# Antibody recognition of a stress-response A/B barrel protein

The target was the stress-response A/B barrel domain-containing protein of Pseudohaliea rubra, possibly a single domain of it.

Target sequence: MALLLARVRALADEVPGVVSIKAGDNITDRAQGYSHGIIVTLADREALRTYLEHPEHVALGSLLRVHCDVLALDFVDAGS

Starting antibody Fv, numbered sequentially along each chain: VH: EVQLVESGGGLVQPKGSLKLSCAASGFTFSDHSMNWVRQAPGKGLEWVARIYIKLLNYATYYADSVKDRFTISRDDSQSMLYLQMNNLKTEDTAMYYCVRNVSKKEIPSPGNFFLYWGQGTLVTVSA VL: DIQMTQSTSSLSASLGDRVTISCRASQDISNYLNWYQQKPDGTVKVLIYYTSHLQSGVPSRFSGSGSGTDYSLTISNLEQEDIATYFCQQVKSFPPTFGGGTKLEIK

The two are predicted to dock like this:
Amino acid sequence: MALLLARVRALADEVPGVVSIKAGDNITDRAQGYSHGIIVTLADREALRTYLEHPEHVALGSLLRVHCDVLALDFVDAGS
Amino acid sequence: EVQLVESGGGLVQPKGSLKLSCAASGFTFSDHSMNWVRQAPGKGLEWVARIYIKLLNYATYYADSVKDRFTISRDDSQSMLYLQMNNLKTEDTAMYYCVRNVSKKEIPSPGNFFLYWGQGTLVTVSA
Amino acid sequence: DIQMTQSTSSLSASLGDRVTISCRASQDISNYLNWYQQKPDGTVKVLIYYTSHLQSGVPSRFSGSGSGTDYSLTISNLEQEDIATYFCQQVKSFPPTFGGGTKLEIK
């Protein structure tokens, strides 16, 4: 799992429009059994599409789904 | 202090071969994608090739003008970047720069750019 | 590939002038635009990234602006050390491509 998260963090440097990627272990019991978190900050909606469709992301996503239950949420920051 | 030092340039005949080296220091080389950028005499800058880190399977990318003739590679244990240039043409005459991308850990930004540049090594392809 | 055009290849100006260097992309690059300075000795450094962000250590007299396909670099209060060639670069889509450069000289 640590290797998969490191690979996800490495995408930040190669995908246009990614501002940052943070990933790590869940540190509390409030996540309904989910063990890890990933936060991707993107410049805009086009950057989201580019990120999701990037070949390396597609490959990593497929690998994650073999080993994990994945919950994804995509949103725009309402406070700006 | 980050340093990138290119070597291996020189005079070579058309259809010949040359291997460029870049010695990197002052940063964790294995954490960063690396590039070659060239500049023909009196001309502008042209990106030539990029190689990703081990976590991304050392994936490589090339400009169309050099594809199938040039091979970018790296040795992370020695902090070295290489460019093997085969079937050289007079159009390949240029100053070749070793270049490192910025990382999002250094500067969180949606854009990318070439943060560190070497001094260059001159390749002259002449009959 | 996205073509980057700097229509002015050479520009002369006096010390203290305000200079604007233009760069046009063949298609929208969504502010993924950088500016590099190449000194006469061949050394290259980034000045501005993501259209308008000033790199650490670059004097505040440098600024960048633009959107879509049209971008510019402005140097206010021109100094002798600003003698250089300036290149724009898009990083919206692979491969990254540069403009042809604008050589700045002091009258």

All structures and outcomes here were computed, and none was confirmed by experiment.

## 1. Heavy S103K

With heavy S103K, predicted affinity decreased. Ser103, in CDR-H3, had only grazed the target's Asp13. Lysine might have paired with that acid, but the variant could not be placed reliably, leaving the cause unclear.

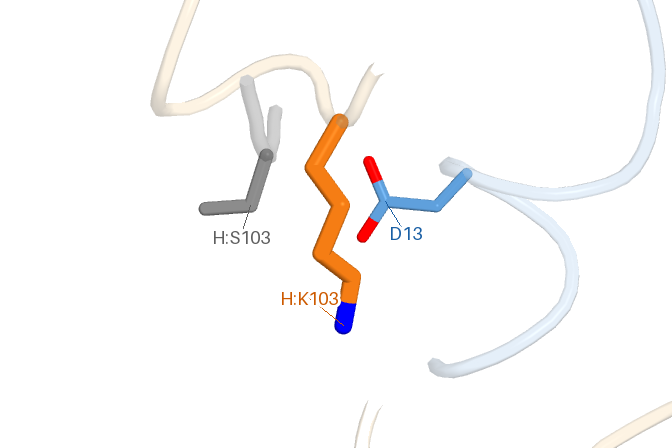
Heavy S103K beside target Asp13, with the old side chain gray, the new one orange and target residues blue. Dashes in these pictures mark polar contacts in a single prediction; the text goes by what most predictions agree on, which may be fewer bonds.

## 2. Heavy S33T

The heavy S33T design was predicted to bind more weakly. Ser33, in CDR-H1, had formed a hydrogen bond to target Glu14. Threonine retained a hydroxyl, so its extra methyl group may have crowded the site, although no dependable structure emerged.

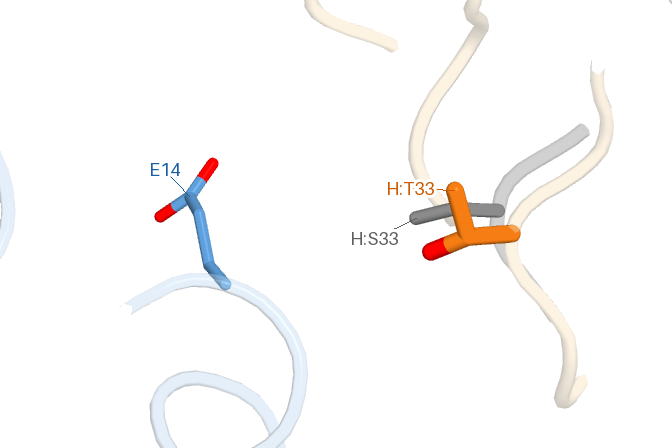
Heavy S33T with target Glu14.

## 3. Heavy S33R

Heavy S33R was expected to reduce affinity sharply. Arginine offered a charge complementary to target Glu14, but was far longer than the hydrogen-bonding serine. The binding geometry was uncertain; size plausibly outweighed charge.

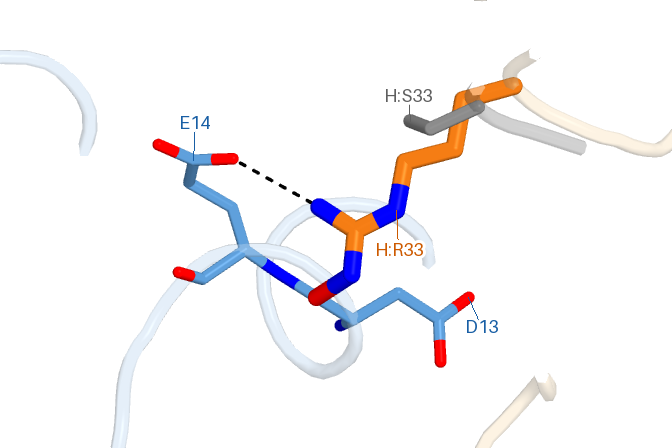
Heavy S33R with target Asp13 and Glu14.

## 4. Heavy P108A

After heavy P108A, predicted binding was reduced. Pro108 had made only marginal contact with target Val19, and the alanine variant gave no trustworthy arrangement. The proline may have served mainly to hold CDR-H3 in shape.

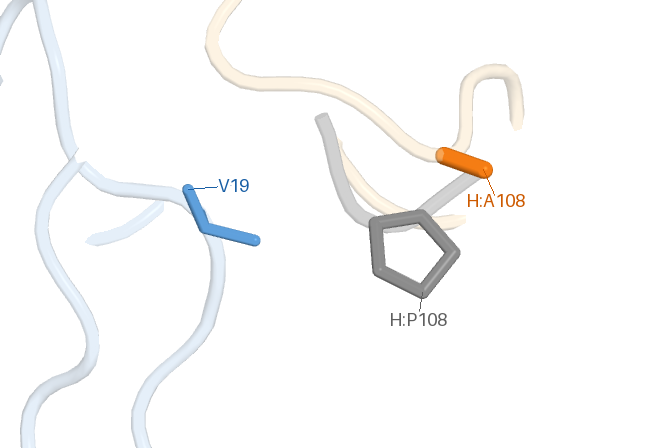
Heavy P108A near target Val19.

## 5. Heavy N112L

With heavy N112L, predicted affinity increased, and this design replaced the starting antibody as the incumbent. Asn112, in CDR-H3, had donated a hydrogen bond to the backbone of target Asp13. Leucine instead lay against Glu14, Val15 and Pro16. Light Tyr32 also gained contact with target Pro16, while heavy Arg50 lost its salt bridge to target Glu14. Burying nonpolar surface apparently more than repaid the lost polar interactions.

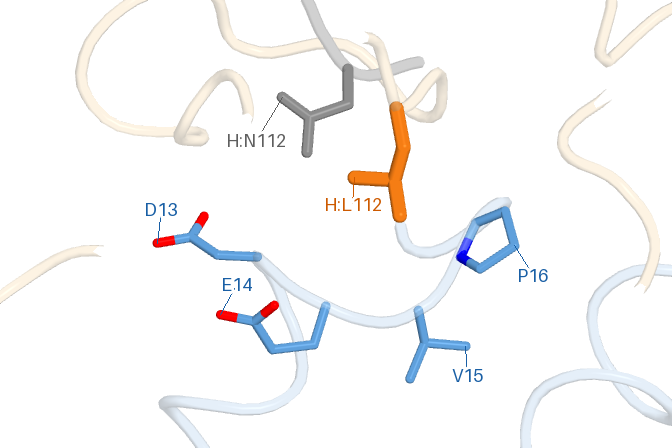
Heavy N112L with target Asp13, Glu14, Val15 and Pro16.

## 6. Light Y32F

Light Y32F left predicted binding essentially unchanged, and the incumbent stayed. Tyr32, in CDR-L1, had rested on target Pro16 and Gly17 and hydrogen-bonded to Asp44. Phenylalanine lacked that bond but kept the packing and extended it to Ala47 and Thr50. Light Ser30 reached target Glu46, while heavy Leu112 lost touch with target Val15. Gains and losses seemed to cancel.

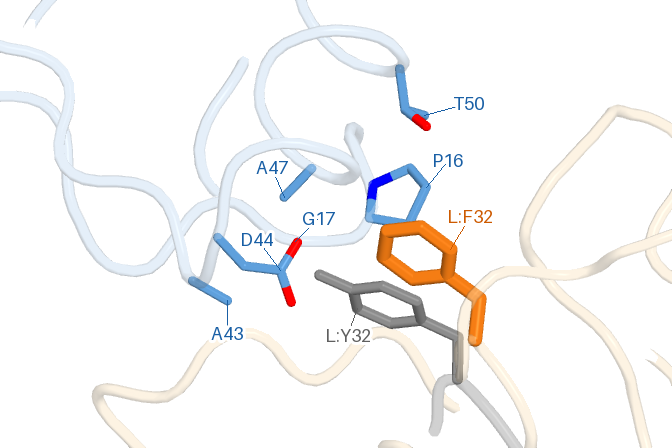
Light Y32F with target Pro16, Gly17, Asp44, Ala47 and Thr50.

## 7. Heavy P110H

The heavy P110H design was predicted to bind much more weakly. Pro110, in CDR-H3, had nestled against target Gly17, Val19 and Ala43, with a main-chain hydrogen bond to Gly17. The variant had no reliable model, but a larger, polar histidine probably suited this close, nonpolar fit poorly.

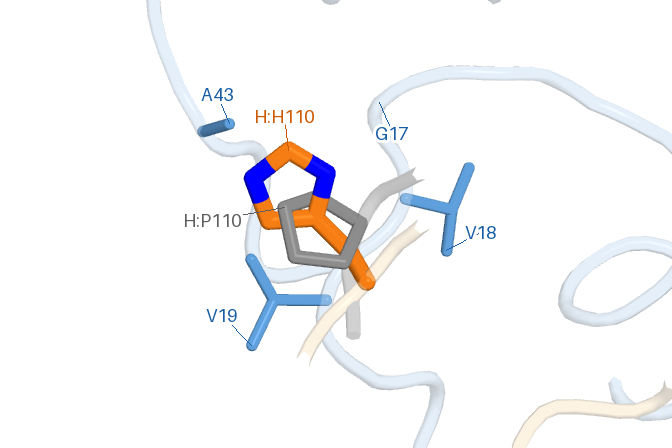
Heavy P110H with target Gly17, Val19 and Ala43.

## 8. Heavy L112K

With heavy L112K, predicted affinity decreased steeply. Leucine had covered target Glu14, Val15 and Pro16, whereas the lysine variant could not be positioned with confidence. Together with the earlier gain over asparagine, this suggested a site that preferred hydrophobic packing to charge, despite the neighboring acids.

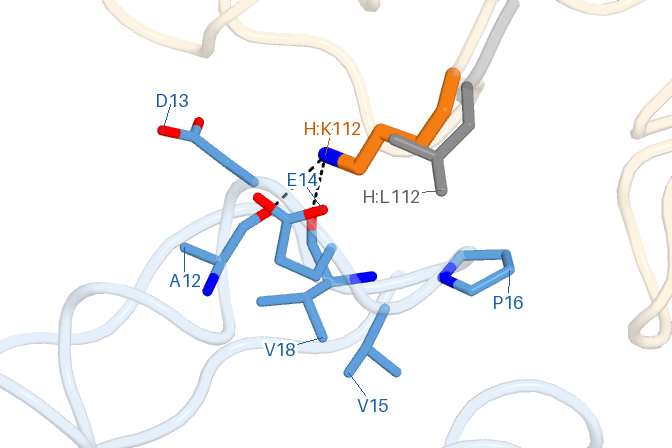
Heavy L112K with the target segment around Asp13, Glu14, Val15 and Pro16.

## 9. Light Y32P

Light Y32P was expected to enhance affinity, and the design became the incumbent. Proline kept the contact with target Pro16 but gave up tyrosine's contacts with Gly17 and Asp44, and heavy Leu112 left target Val15. Neighbors filled in: light Asn31 hydrogen-bonded to target Asp44, and light Tyr50 settled against target Gly17 and Ala43. Since phenylalanine had brought no gain, the smaller, rigid proline may have helped by letting these residues approach.

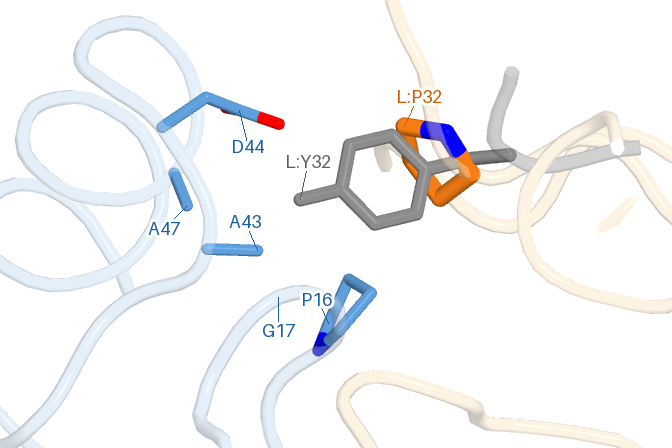
Light Y32P with target Pro16, Gly17, Ala43 and Asp44.

## 10. Heavy Y52L

On making heavy Y52L, predicted binding was improved, and the change joined N112L and Y32P in the incumbent. This CDR-H2 leucine touched target Glu14 and Glu56, just as tyrosine had. The new contact came from the framework, where heavy Tyr61 met target Glu56. Removing the bulky ring may have allowed a closer fit.

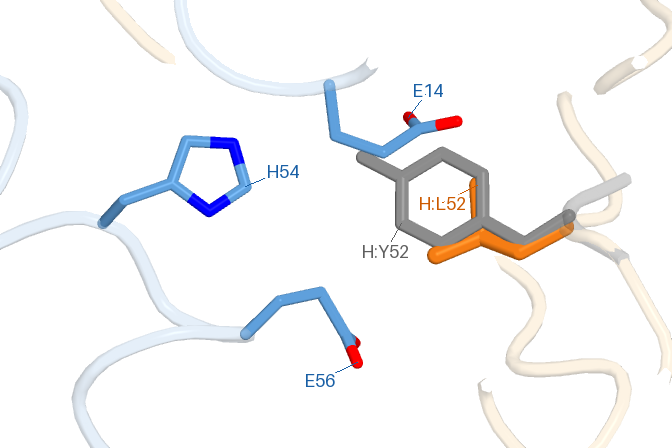
Heavy Y52L with target Glu14 and Glu56.

## 11. Heavy S33H

Predicted affinity with heavy S33H decreased relative to the incumbent. Histidine pressed against target Asp13 and Glu14 but did not reproduce serine's hydrogen bond to Glu14. Like threonine and arginine, it was larger than serine, suggesting that the position needed a very small hydrogen-bond donor.

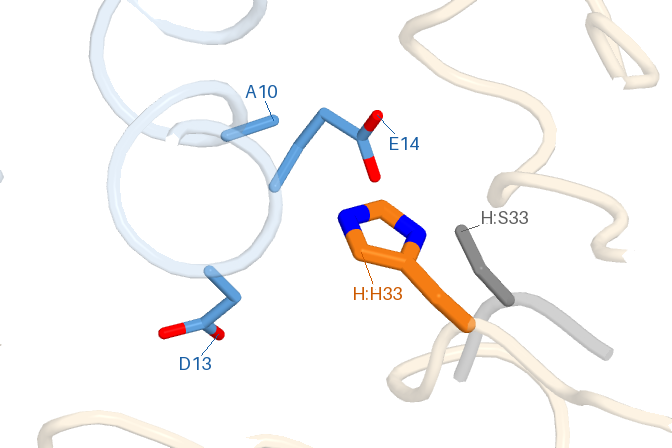
Heavy S33H with target Asp13 and Glu14.

## 12. Light N31F

For light N31F, predicted binding was about the same, and the change was not kept. In CDR-L1, asparagine's hydrogen bond to target Asp44 gave way to ring packing against the same residue, and light Lys92 lost its salt bridge to target Glu46. The added surface contact may have offset these losses.

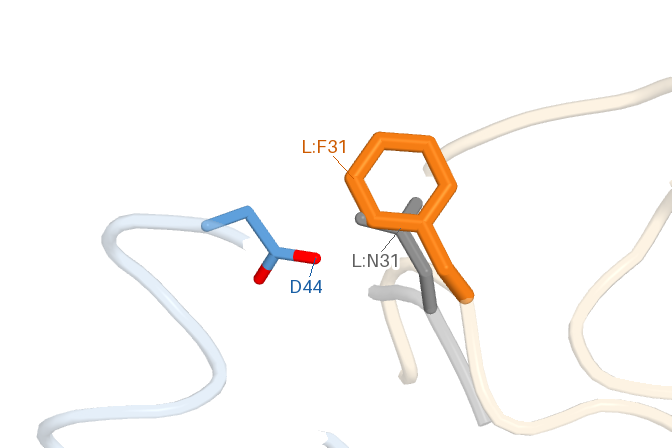
Light N31F with target Asp44.

## 13. Light K92R

Light K92R made no clear difference to predicted affinity, so lysine remained. Lys92, in CDR-L3, had formed a salt bridge with target Glu46 and a hydrogen bond to Thr50. Arginine kept that hydrogen bond, leaned on Thr50 and paired with Glu53 instead, while light Val91 gained contact with target Pro16. Any benefit may have been canceled by arginine's approach to the like-charged target Arg49.

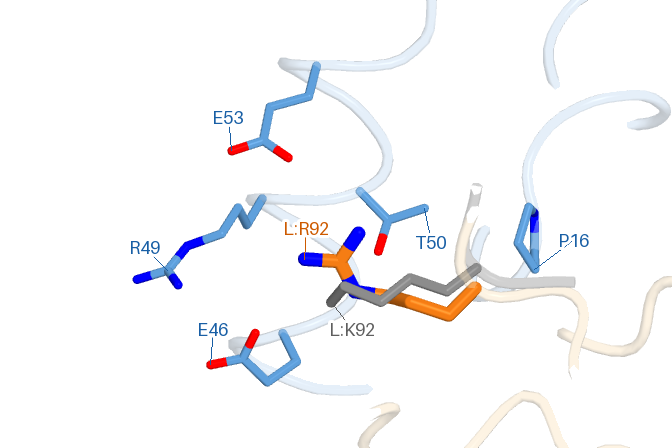
Light K92R with target Glu46, Arg49, Thr50 and Glu53.

## 14. Light Y50K

Light Y50K was expected to reduce affinity greatly. Tyr50, in CDR-L2, had covered target Gly17 and Ala43 and hydrogen-bonded to Asp44; lysine found no stable partner. Although light Lys92 gained packing against target Glu46, hydrogen bonds vanished from heavy Asn57, Lys104 and Pro110 to target Arg7, Ala12 and Gly17, respectively. The tyrosine thus appeared to steady the wider interface.

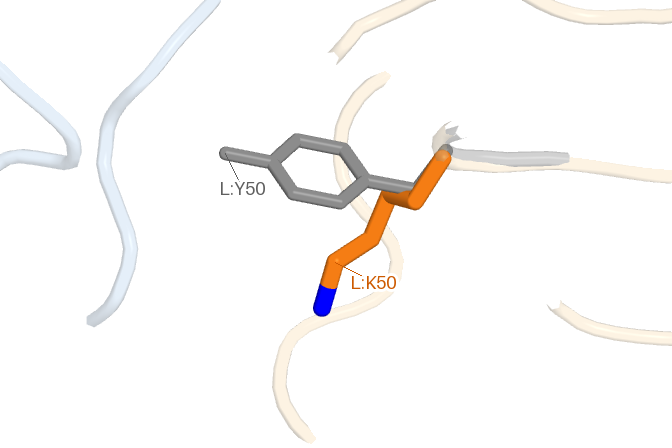
Light Y50K, with the old binder superimposed on the new pose and no target residue near enough to draw.

## 15. Light K92G

With light K92G, predicted binding was effectively unchanged, and the incumbent stood. Glycine gave up the bonds to target Glu46 and Thr50 and merely brushed Pro16 and Thr50. Heavy Leu56 gained contact with target Glu14, and light Val91 with target Pro16. With arginine and glycine both tolerated, the lysine's salt bridge seemed dispensable or easily compensated.

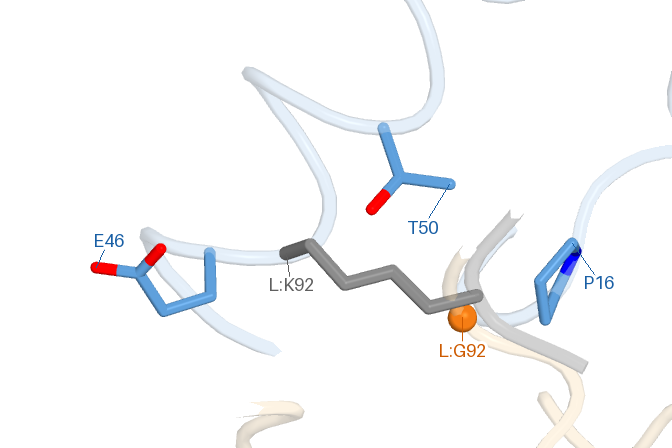
Light K92G with target Pro16, Glu46 and Thr50.

## What the predictions favored

The best design carried heavy Y52L+N112L and light Y32P. It was predicted to bind far more tightly than the starting antibody, with moderate confidence in the modeled interface.

Final sequence: VH: EVQLVESGGGLVQPKGSLKLSCAASGFTFSDHSMNWVRQAPGKGLEWVARILIKLLNYATYYADSVKDRFTISRDDSQSMLYLQMNNLKTEDTAMYYCVRNVSKKEIPSPGLFFLYWGQGTLVTVSA VL: DIQMTQSTSSLSASLGDRVTISCRASQDISNPLNWYQQKPDGTVKVLIYYTSHLQSGVPSRFSGSGSGTDYSLTISNLEQEDIATYFCQQVKSFPPTFGGGTKLEIK

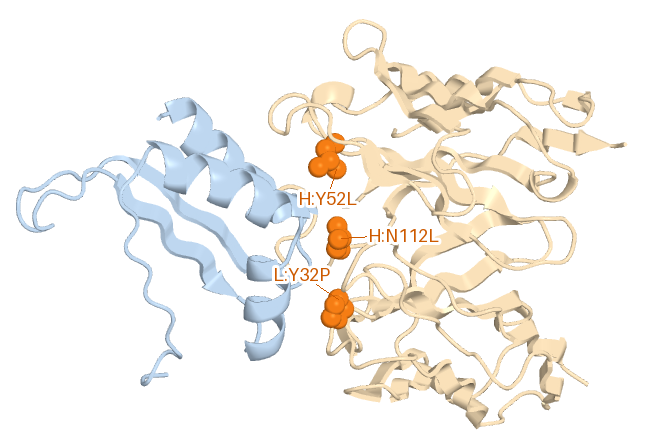
The final complex, with the target pale blue, the binder pale orange and the changed side chains as orange spheres.

The interface centered on the target's Ala12 to Val19 segment and nearby Ala43 and Asp44. Around target Glu14, the predictions favored a small serine donor at heavy 33 and leucines at heavy 52 and 112. Around target Pro16, Gly17 and Ala43, they favored compact prolines at heavy 110 and light 32, with tyrosine at light 50 supplying both a ring and a hydrogen bond to target Asp44. Heavy Arg50, again paired with target Glu14, and heavy Lys104, bonded to the target backbone, also contributed contacts but were never varied.

Light 31 and 92 tolerated quite different side chains. The changes to avoid were enlarging heavy Ser33 or Pro110, removing heavy Pro108, and introducing positive charge simply because target acids lay nearby: lysine at heavy 103, heavy 112 or light 50 and arginine at heavy 33 all lowered predicted affinity. The predictions favored close, largely nonpolar packing supported by well-placed hydrogen bonds.